# Mutating a nanobody against a Pseudomonas DUF6957 protein

A proline at the end of a long loop marks the site on this DUF6957 family protein from Pseudomonas, with the nanobody's leucine, tryptophan and arginine side chains gathered around it.

Target sequence: MDLLPIVKIANRAGEPIAGVTMSSAPAVEEKLKRTSKPHCFVLAWIVIDVEEADILAPVGSHLLPMVMYGHHVVFDSTGRLKQGDAVLTQFATYYDARGIFETADTVHILLQQGFRKTAHMDTVRAAWAGTPGR

Starting nanobody: DVQLQASGGGSVQAGGSLRLSCVASQNILDFNIMGWYRQVPGSQRERVALINSRSTWIAGSVEGRFTISRDNAKNSIYLQMNNLKPEDSAVYYCRATTSGEYWGQGTQVTVSS

Folding the sequences together gives this model.
Amino acid sequence: MDLLPIVKIANRAGEPIAGVTMSSAPAVEEKLKRTSKPHCFVLAWIVIDVEEADILAPVGSHLLPMVMYGHHVVFDSTGRLKQGDAVLTQFATYYDARGIFETADTVHILLQQGFRKTAHMDTVRAAWAGTPGR
Amino acid sequence: DVQLQASGGGSVQAGGSLRLSCVASQNILDFNIMGWYRQVPGSQRERVALINSRSTWIAGSVEGRFTISRDNAKNSIYLQMNNLKPEDSAVYYCRATTSGEYWGQGTQVTVSS
Repeated sequence: MDLLPIVKIANRAGEPIAGVTMSSAPAVEEKLKRTSKPHCFVLAWIVIDVEEADILAPVGSHLLPMVMYGHHVVFDSTGRLKQGDAVLTQFATYYDARGIFETADTVHILLQQGFRKTAHMDTVRAAWAGTPGR
Repeated sequence: DVQLQASGGGSVQAGGSLRLSCVASQNILDFNIMGWYRQVPGSQRERVALINSRSTWIAGSVEGRFTISRDNAKNSIYLQMNNLKPEDSAVYYCRATTSGEYWGQGTQVTVSS
């Protein structure tokens, strides 16, 4: 993983924002288990508003101009990510501003406090290109 | 042919509120995403707020002051603008996407100090 784009994002000013508390996480997971969609618990996360993402709203798109970087995966229901792995998502299809960040394939439960930051689309593309398996 | 009609603009003093409306000529459940953009002359259009079937997005510059909502029965989306500032002055445009992209005519918002 090329860490320079991630460091640029992490070093920007951002607003602290609450996610799902550790005490409420089991109830959140119970609701998510009623669906077949994979889920992932994440600590130390940043929700990122993507500047110049108008190219993300192609005809037929339902994507929001947001991605999420998590420094620390706690649990991934598919087993593909291990505890302690970092994760950088694709664009969100849903975000409730209370710790549920969903992409087309995965619901991310954002634990405890994280940050909301802004990054240019070029930085996000560079971060995606540096991420294995993309 | 999708028609989008934006309304609700006007003049208001700083700290005031306005509510913009955008009425679509078809069922808004057929759109993937709708939203509001704004433009000051000589500048690029800026995303203000977006709504899809499940959630909303609000630009950081207006977070806490603006909210987007929809009323499926009226085929409408709304932008509630509170605590308006002079820098919010712009022409506001409604946008919707499906297989195509559609824009409403703008509605002017003017905020005086």

All structures and mutation effects here come from computation, not experiment. Residues are numbered sequentially along each chain. Every mutation is in the nanobody, and each candidate is built on and compared with the running best.

## L50P and S55D

L50P with S55D sharply reduces predicted binding. In CDR2, Leu50 rests on target Pro65 and Ser55 on target Tyr94, but the mutant has no reliable pose. Proline may distort the strand, or aspartate may be poorly tolerated beside the aromatic ring.

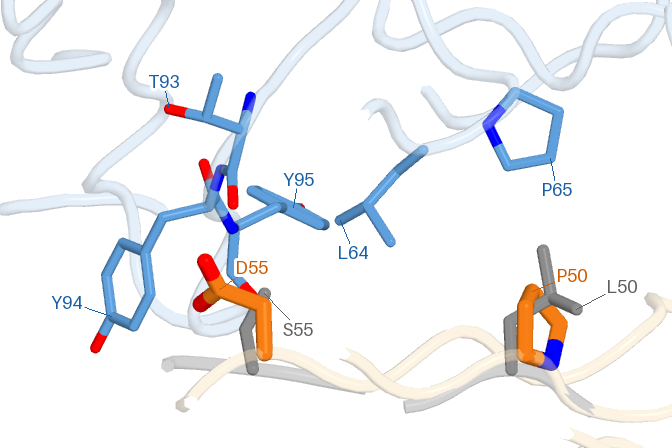
S55D and L50P overlaid on the earlier pose near target Pro65 and Tyr94, with old side chains gray, new ones orange and target residues blue. Dashes in these pictures mark polar contacts in a single prediction; some don't hold up in repeat predictions, and the text doesn't count them.

## R95Y, T97M and G100A

R95Y, T97M and G100A together underperform badly in silico. In CDR3, Arg95 only grazes target Ala57, Thr97 grazes target Ser61, and Gly100 has no lasting contact. Such light contacts do not explain why the model can no longer place the nanobody.

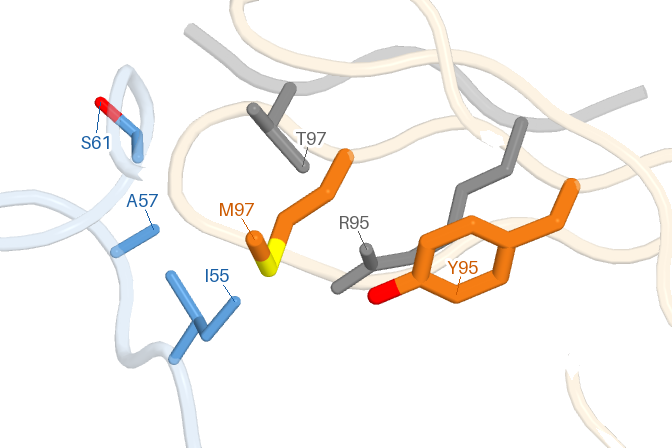
T97M and R95Y near target Ile55, Ala57 and Ser61.

## L50V and R95N

With L50V and R95N, predicted binding is reduced, and the pose becomes uncertain. Valine may be too short to cover target Pro65 as Leu50 does, although the replacement of Arg95, near target Ala57, could also contribute.

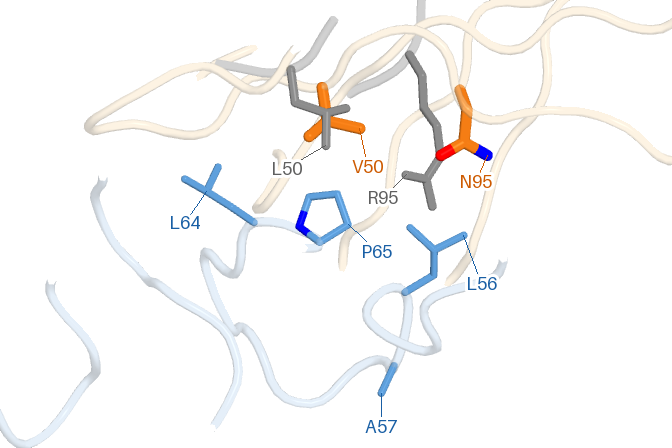
L50V and R95N near target Leu56, Ala57, Leu64 and Pro65.

## S55H, T56R and R95L

The combination of S55H, T56R and R95L is computed to be very unfavorable. No dependable pose emerges. Ser55 lies against target Tyr94 and Thr56 skims target Leu64 and Tyr95, so larger residues may crowd this spot. The part played by R95L is unresolved.

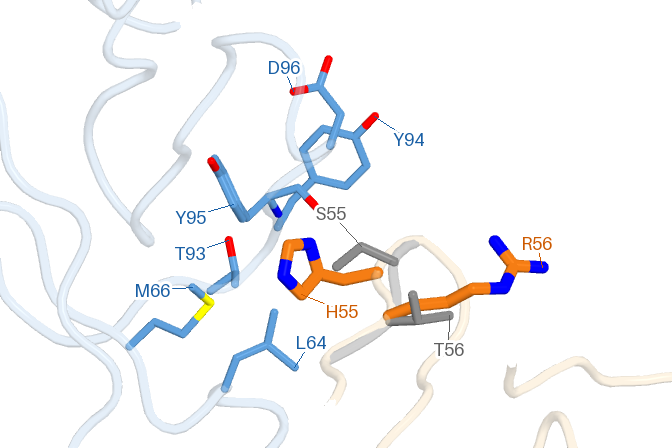
S55H and T56R overlaid on the earlier pose near target Leu64, Tyr94 and Tyr95.

## N32K and T97S

N32K with T97S improves predicted binding and becomes the running best. In CDR1, Asn32 packs against target Gly60, Ser61 and His62 and hydrogen-bonds to the Gly60 backbone. Lys32 keeps only the Ser61 and His62 packing, while Ser97 gives up threonine's faint touch on Ser61. These losses leave the gain unexplained.

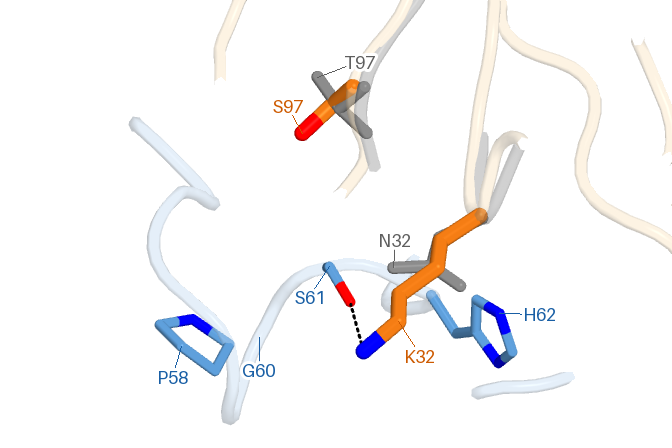
N32K and T97S near target Pro58, Gly60, Ser61 and His62.

## S99K

S99K outperforms the running best in silico and is carried forward. CDR3 Ser99 has no stable contact, and lysine merely brushes target Val59. Elsewhere, Lys32 shifts from target Ser61 to Gly60, and the Ile58 backbone loses its hydrogen bond to target Arg116. The benefit belongs to this mutation, but the contacts offer no clear cause.

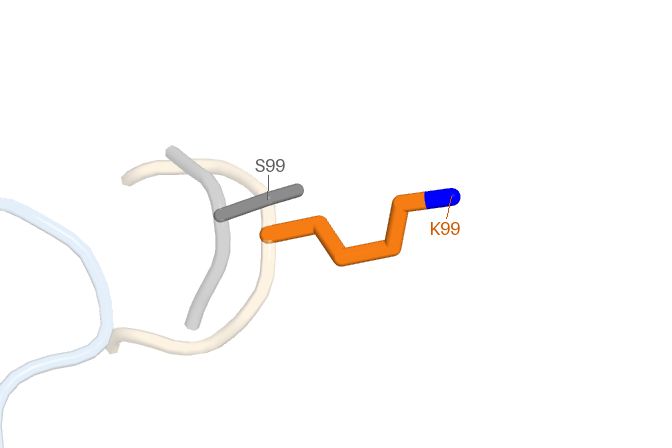
S99K, with no target residue close enough to be drawn.

## T98L and E101W

Predicted binding falls with T98L and E101W. CDR3 Thr98 forms a backbone-to-backbone hydrogen bond with target Gly60, whereas Leu98 only grazes Val59 and Gly60. Trp101 loses glutamate's slight contact with Val59. Although Ile58 regains its bond to target Arg116, losing the Gly60 bond plausibly costs more.

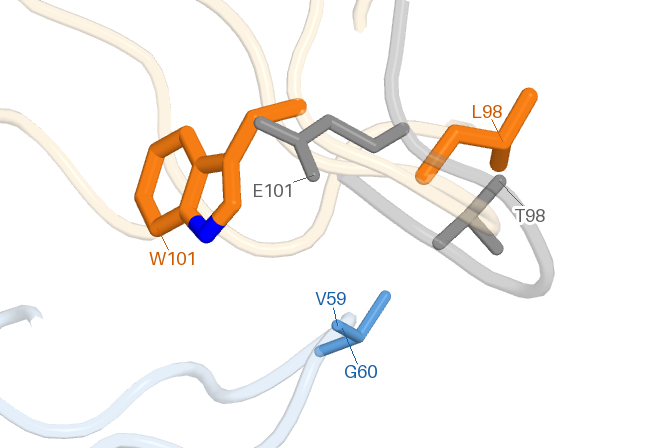
E101W and T98L near target Val59 and Gly60.

## K32R, N52H and R54D

K32R, N52H and R54D cause a large drop in predicted binding, leaving no credible pose. Lys32 lies on target Gly60 and His62, and CDR2 Asn52 hydrogen-bonds to the backbones of target His62 and Thr93. Arg54 packs against target Tyr94 and forms a salt bridge with Glu102, which aspartate would be expected to repel. Any of these changes could be responsible.

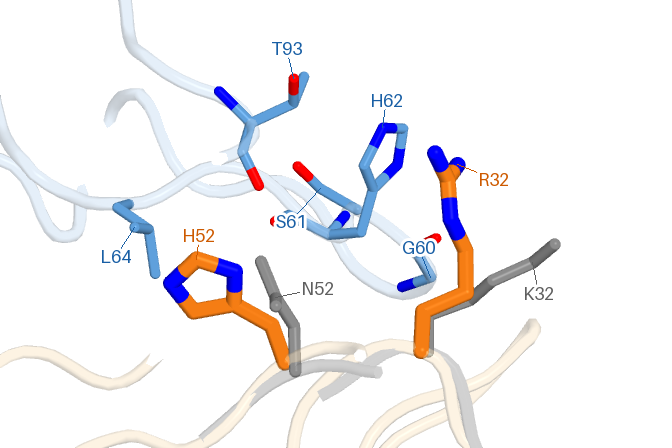
N52H and K32R overlaid on the earlier pose near target Gly60, His62 and Thr93.

## I33L, T56G and E101V

Together, I33L, T56G and E101V are computed to be favorable, giving a new running best. CDR1 Leu33 trades isoleucine's packing on target His62 for light contact from Ser61 through Leu64. Gly56 skims target Tyr95 instead of Leu64, and Val101 loses the slight contact with target Val59.

The gain may be indirect. Ser55 now hydrogen-bonds to the target Tyr95 backbone, Trp57 packs against target Asp49, and Ile58 bonds to target Arg116 again, though Ser97 loses a bond to the target Gly60 backbone. Glycine could be letting CDR2 settle closer, but its effect is not isolated.

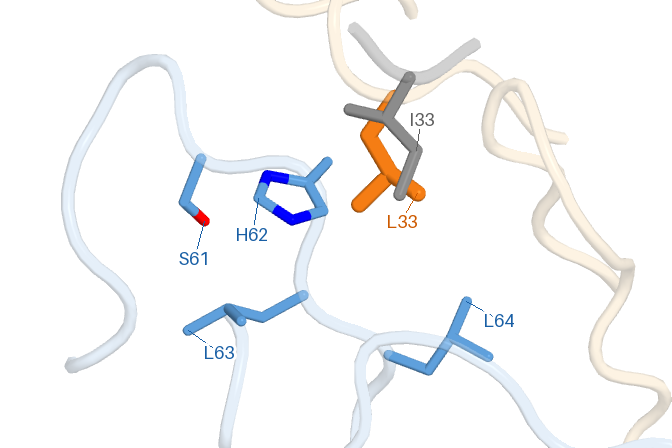
I33L near target Ser61, His62, Leu63 and Leu64.

## L50A, S55V and G100S

L50A, S55V and G100S strongly reduce predicted binding, and no trustworthy pose remains. Alanine offers little to cover target Pro65, while valine lacks the hydroxyl that Ser55 may use to bond to target Tyr95. Gly100 only brushes target Val59, so its role is unclear.

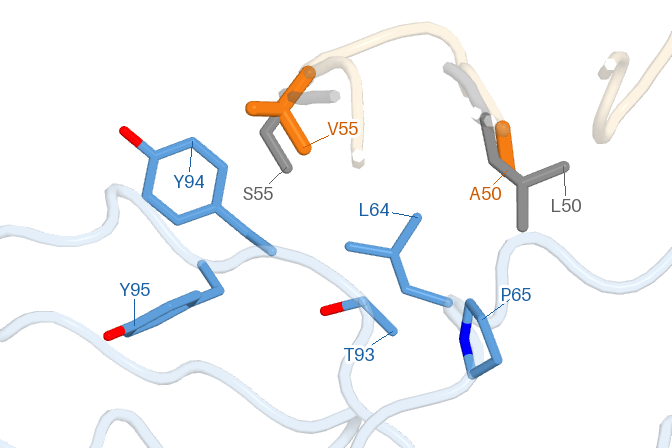
S55V and L50A near target Pro65, Tyr94 and Tyr95.

## N52D

N52D alone is computed to be highly unfavorable. Asn52 bridges the backbones of target His62 and Thr93, and with aspartate the pose is no longer reliable. The side chains are nearly the same size, but aspartate is charged and cannot donate hydrogen bonds. This suggests that the site needs asparagine's neutral amide.

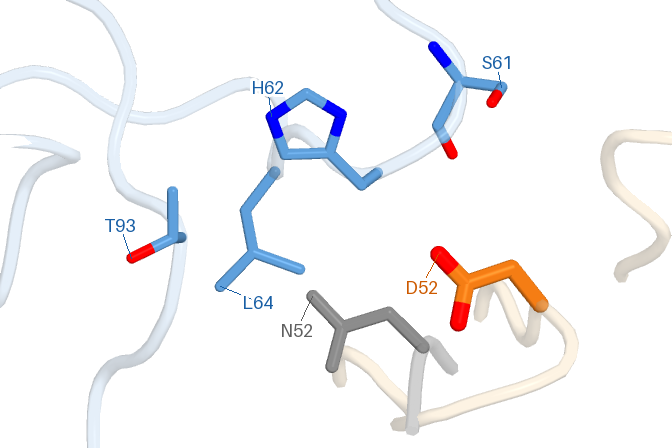
N52D near target Ser61, His62, Leu64 and Thr93.

## K32Q, N52E and A59L

A candidate carrying K32Q, N52E and A59L underperforms by a wide margin in silico. It cannot be placed with confidence. Glutamate probably repeats aspartate's problem at position 52, with added length. That obscures the effects of replacing Lys32, on target Gly60 and His62, and CDR2 Ala59, at the edge of target Arg116.

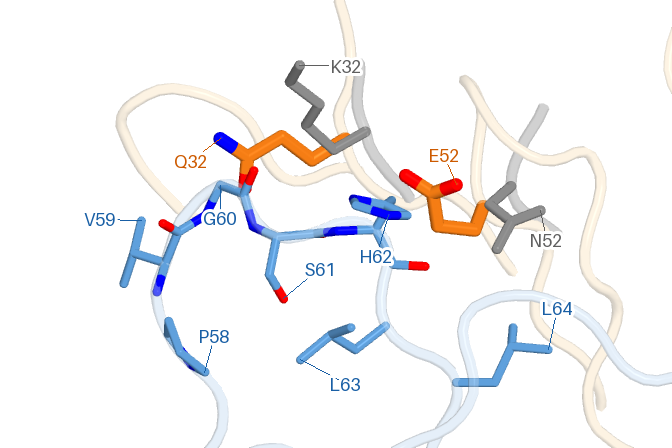
K32Q and N52E overlaid on the earlier pose near target Gly60, Ser61, His62 and Leu64.

## S55W and G100I

Predicted binding is greatly reduced by S55W with G100I. The model finds no convincing pose. Tryptophan may not fit where Ser55 meets target Tyr94 and Tyr95, and isoleucine could restrict the CDR3 backbone where Gly100 passes target Val59.

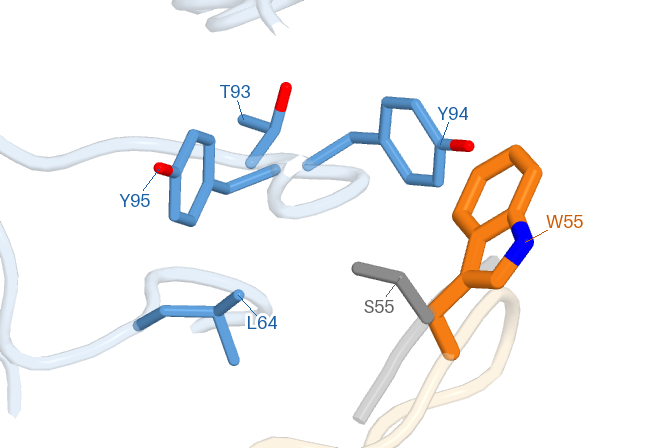
S55W near target Leu64, Thr93, Tyr94 and Tyr95.

## R95T and T98G

R95T with T98G improves predicted binding, and both mutations join the running best. Arg95 has no persistent contact by now, whereas Thr95 packs against target Leu56. Gly98 preserves the backbone bond to target Gly60.

Leu33 also gains packing on target Ile55, framework Tyr37 reaches target Leu56, and framework Arg47 adds a hydrogen bond to the target Ala53 backbone. The smaller side chains may let this hydrophobic stretch of loop lie closer against the nanobody.

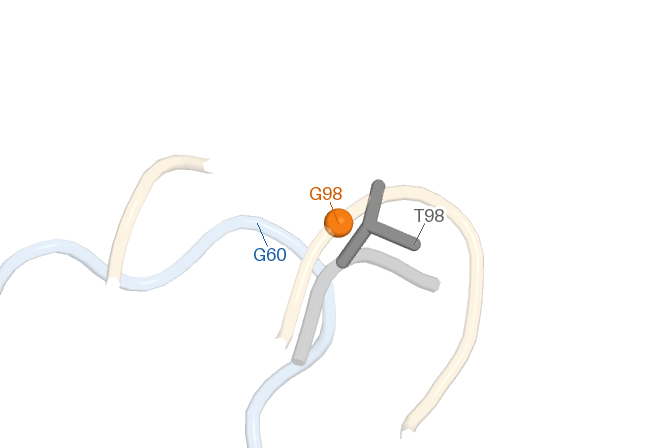
T98G beside target Gly60.

## S55R

On its own, S55R markedly reduces predicted binding. Arginine keeps serine's packing on target Tyr94 and the hydrogen bond to the Tyr95 backbone, and even reaches target Asp96. The contacts therefore do not explain the loss. Every replacement tried here is larger than serine and appears in a much poorer candidate, which suggests limited room.

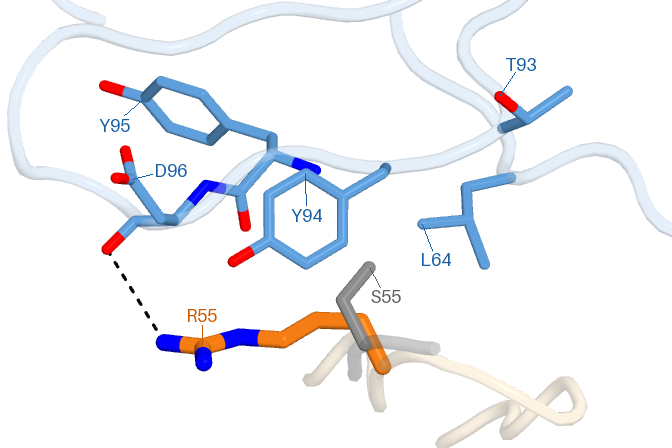
S55R near target Tyr94, Tyr95 and Asp96.

## L50I, I58V and T95R

L50I, I58V and T95R underperform in silico. Ile50 retains target Pro65 and adds Leu64, but CDR2 Val58 loses the backbone bond to target Arg116, and Arg95 gives up the packing on target Leu56.

Leu33 moves from target Ile55 to Ser61 and His62, Val101 loses its own packing on Leu56, and Arg47 loses its bond to target Ala53. This reversal supports the idea that a small residue at position 95 lets the loop approach, though the other mutations may share the cost.

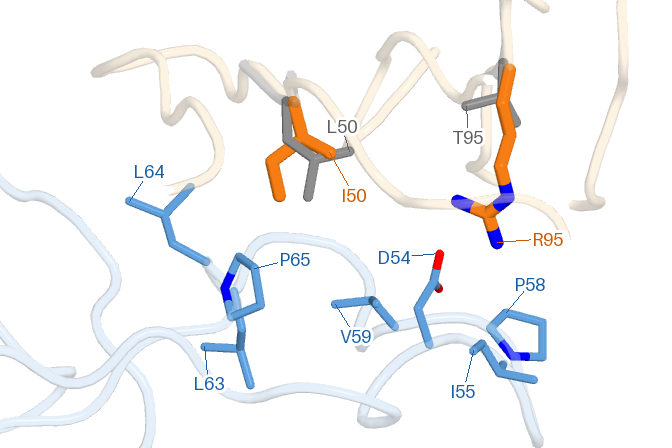
L50I and T95R near target Ile55, Pro58, Leu64 and Pro65.

## K32F and I58G

K32F with I58G is computed to be strongly unfavorable and yields no reliable pose. A rigid ring may fit poorly where Lys32 lies along target Gly60, Ser61 and His62. Alternatively, glycine may loosen the backbone that bonds to target Arg116.

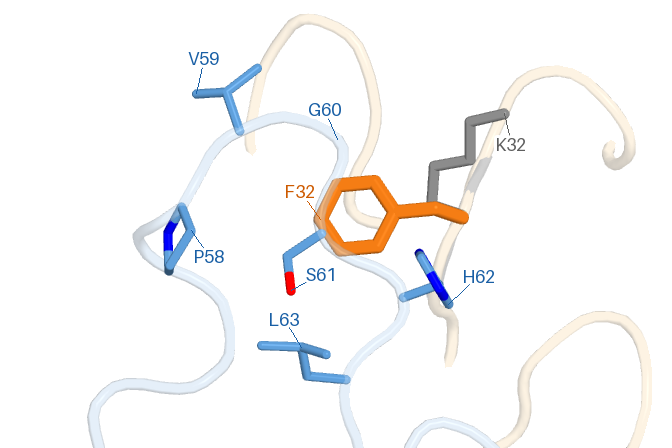
K32F overlaid on the earlier pose near target Gly60, Ser61 and His62.

## The final design

The best design overall is the R95T and T98G candidate, which also carries N32K, I33L, T56G, T97S, S99K and E101V. Its predicted binding is far better than that of the start, and its interface is modelled with confidence.

Final nanobody: DVQLQASGGGSVQAGGSLRLSCVASQNILDFKLMGWYRQVPGSQRERVALINSRSGWIAGSVEGRFTISRDNAKNSIYLQMNNLKPEDSAVYYCTASGKGVYWGQGTQVTVSS

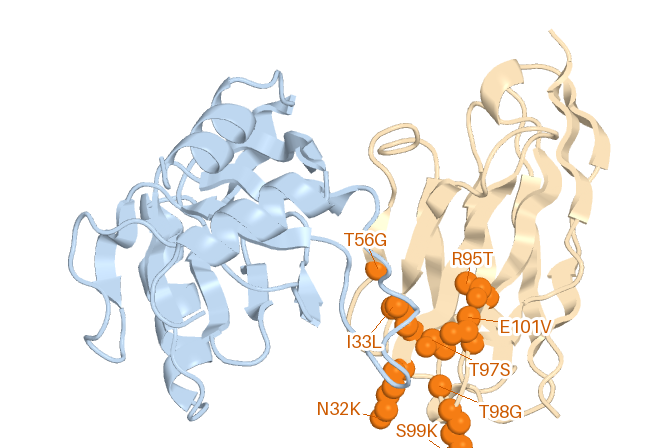
The final complex, with the target pale blue, the nanobody pale orange and side chains that differ from the start as orange spheres.

## What this target wants from a binder

The predictions favor a largely preserved CDR2. Single mutations give the clearest evidence, supporting a neutral amide at position 52 for the target His62 and Thr93 backbones and a small serine at 55 beside target Tyr94. Leu50 and Trp57 cover target Pro65, and Trp57 also hydrogen-bonds to target Asp49. Arg54 and framework Glu63 supply opposite charges for target Glu102 and Arg116, respectively, and the Ile58 backbone also bonds to Arg116.

Along the target's loop, the predictions favor close packing and backbone hydrogen bonds. Target Leu56 sits against nanobody Tyr37, Thr95, Val101 and Trp103, and target Ile55 against Leu33. Arg47, Ser97 and Gly98 bond to the loop's backbone, and the flexible Lys32 lies along it. Lysine at 99 helps for reasons that remain unclear.

The predictions argue against an acid at 52 and bulk at 55. Less certainly, because these changes come only in combinations, they also disfavor shortening Leu50, reversing the charge of Arg54, and large side chains at 95 or 98.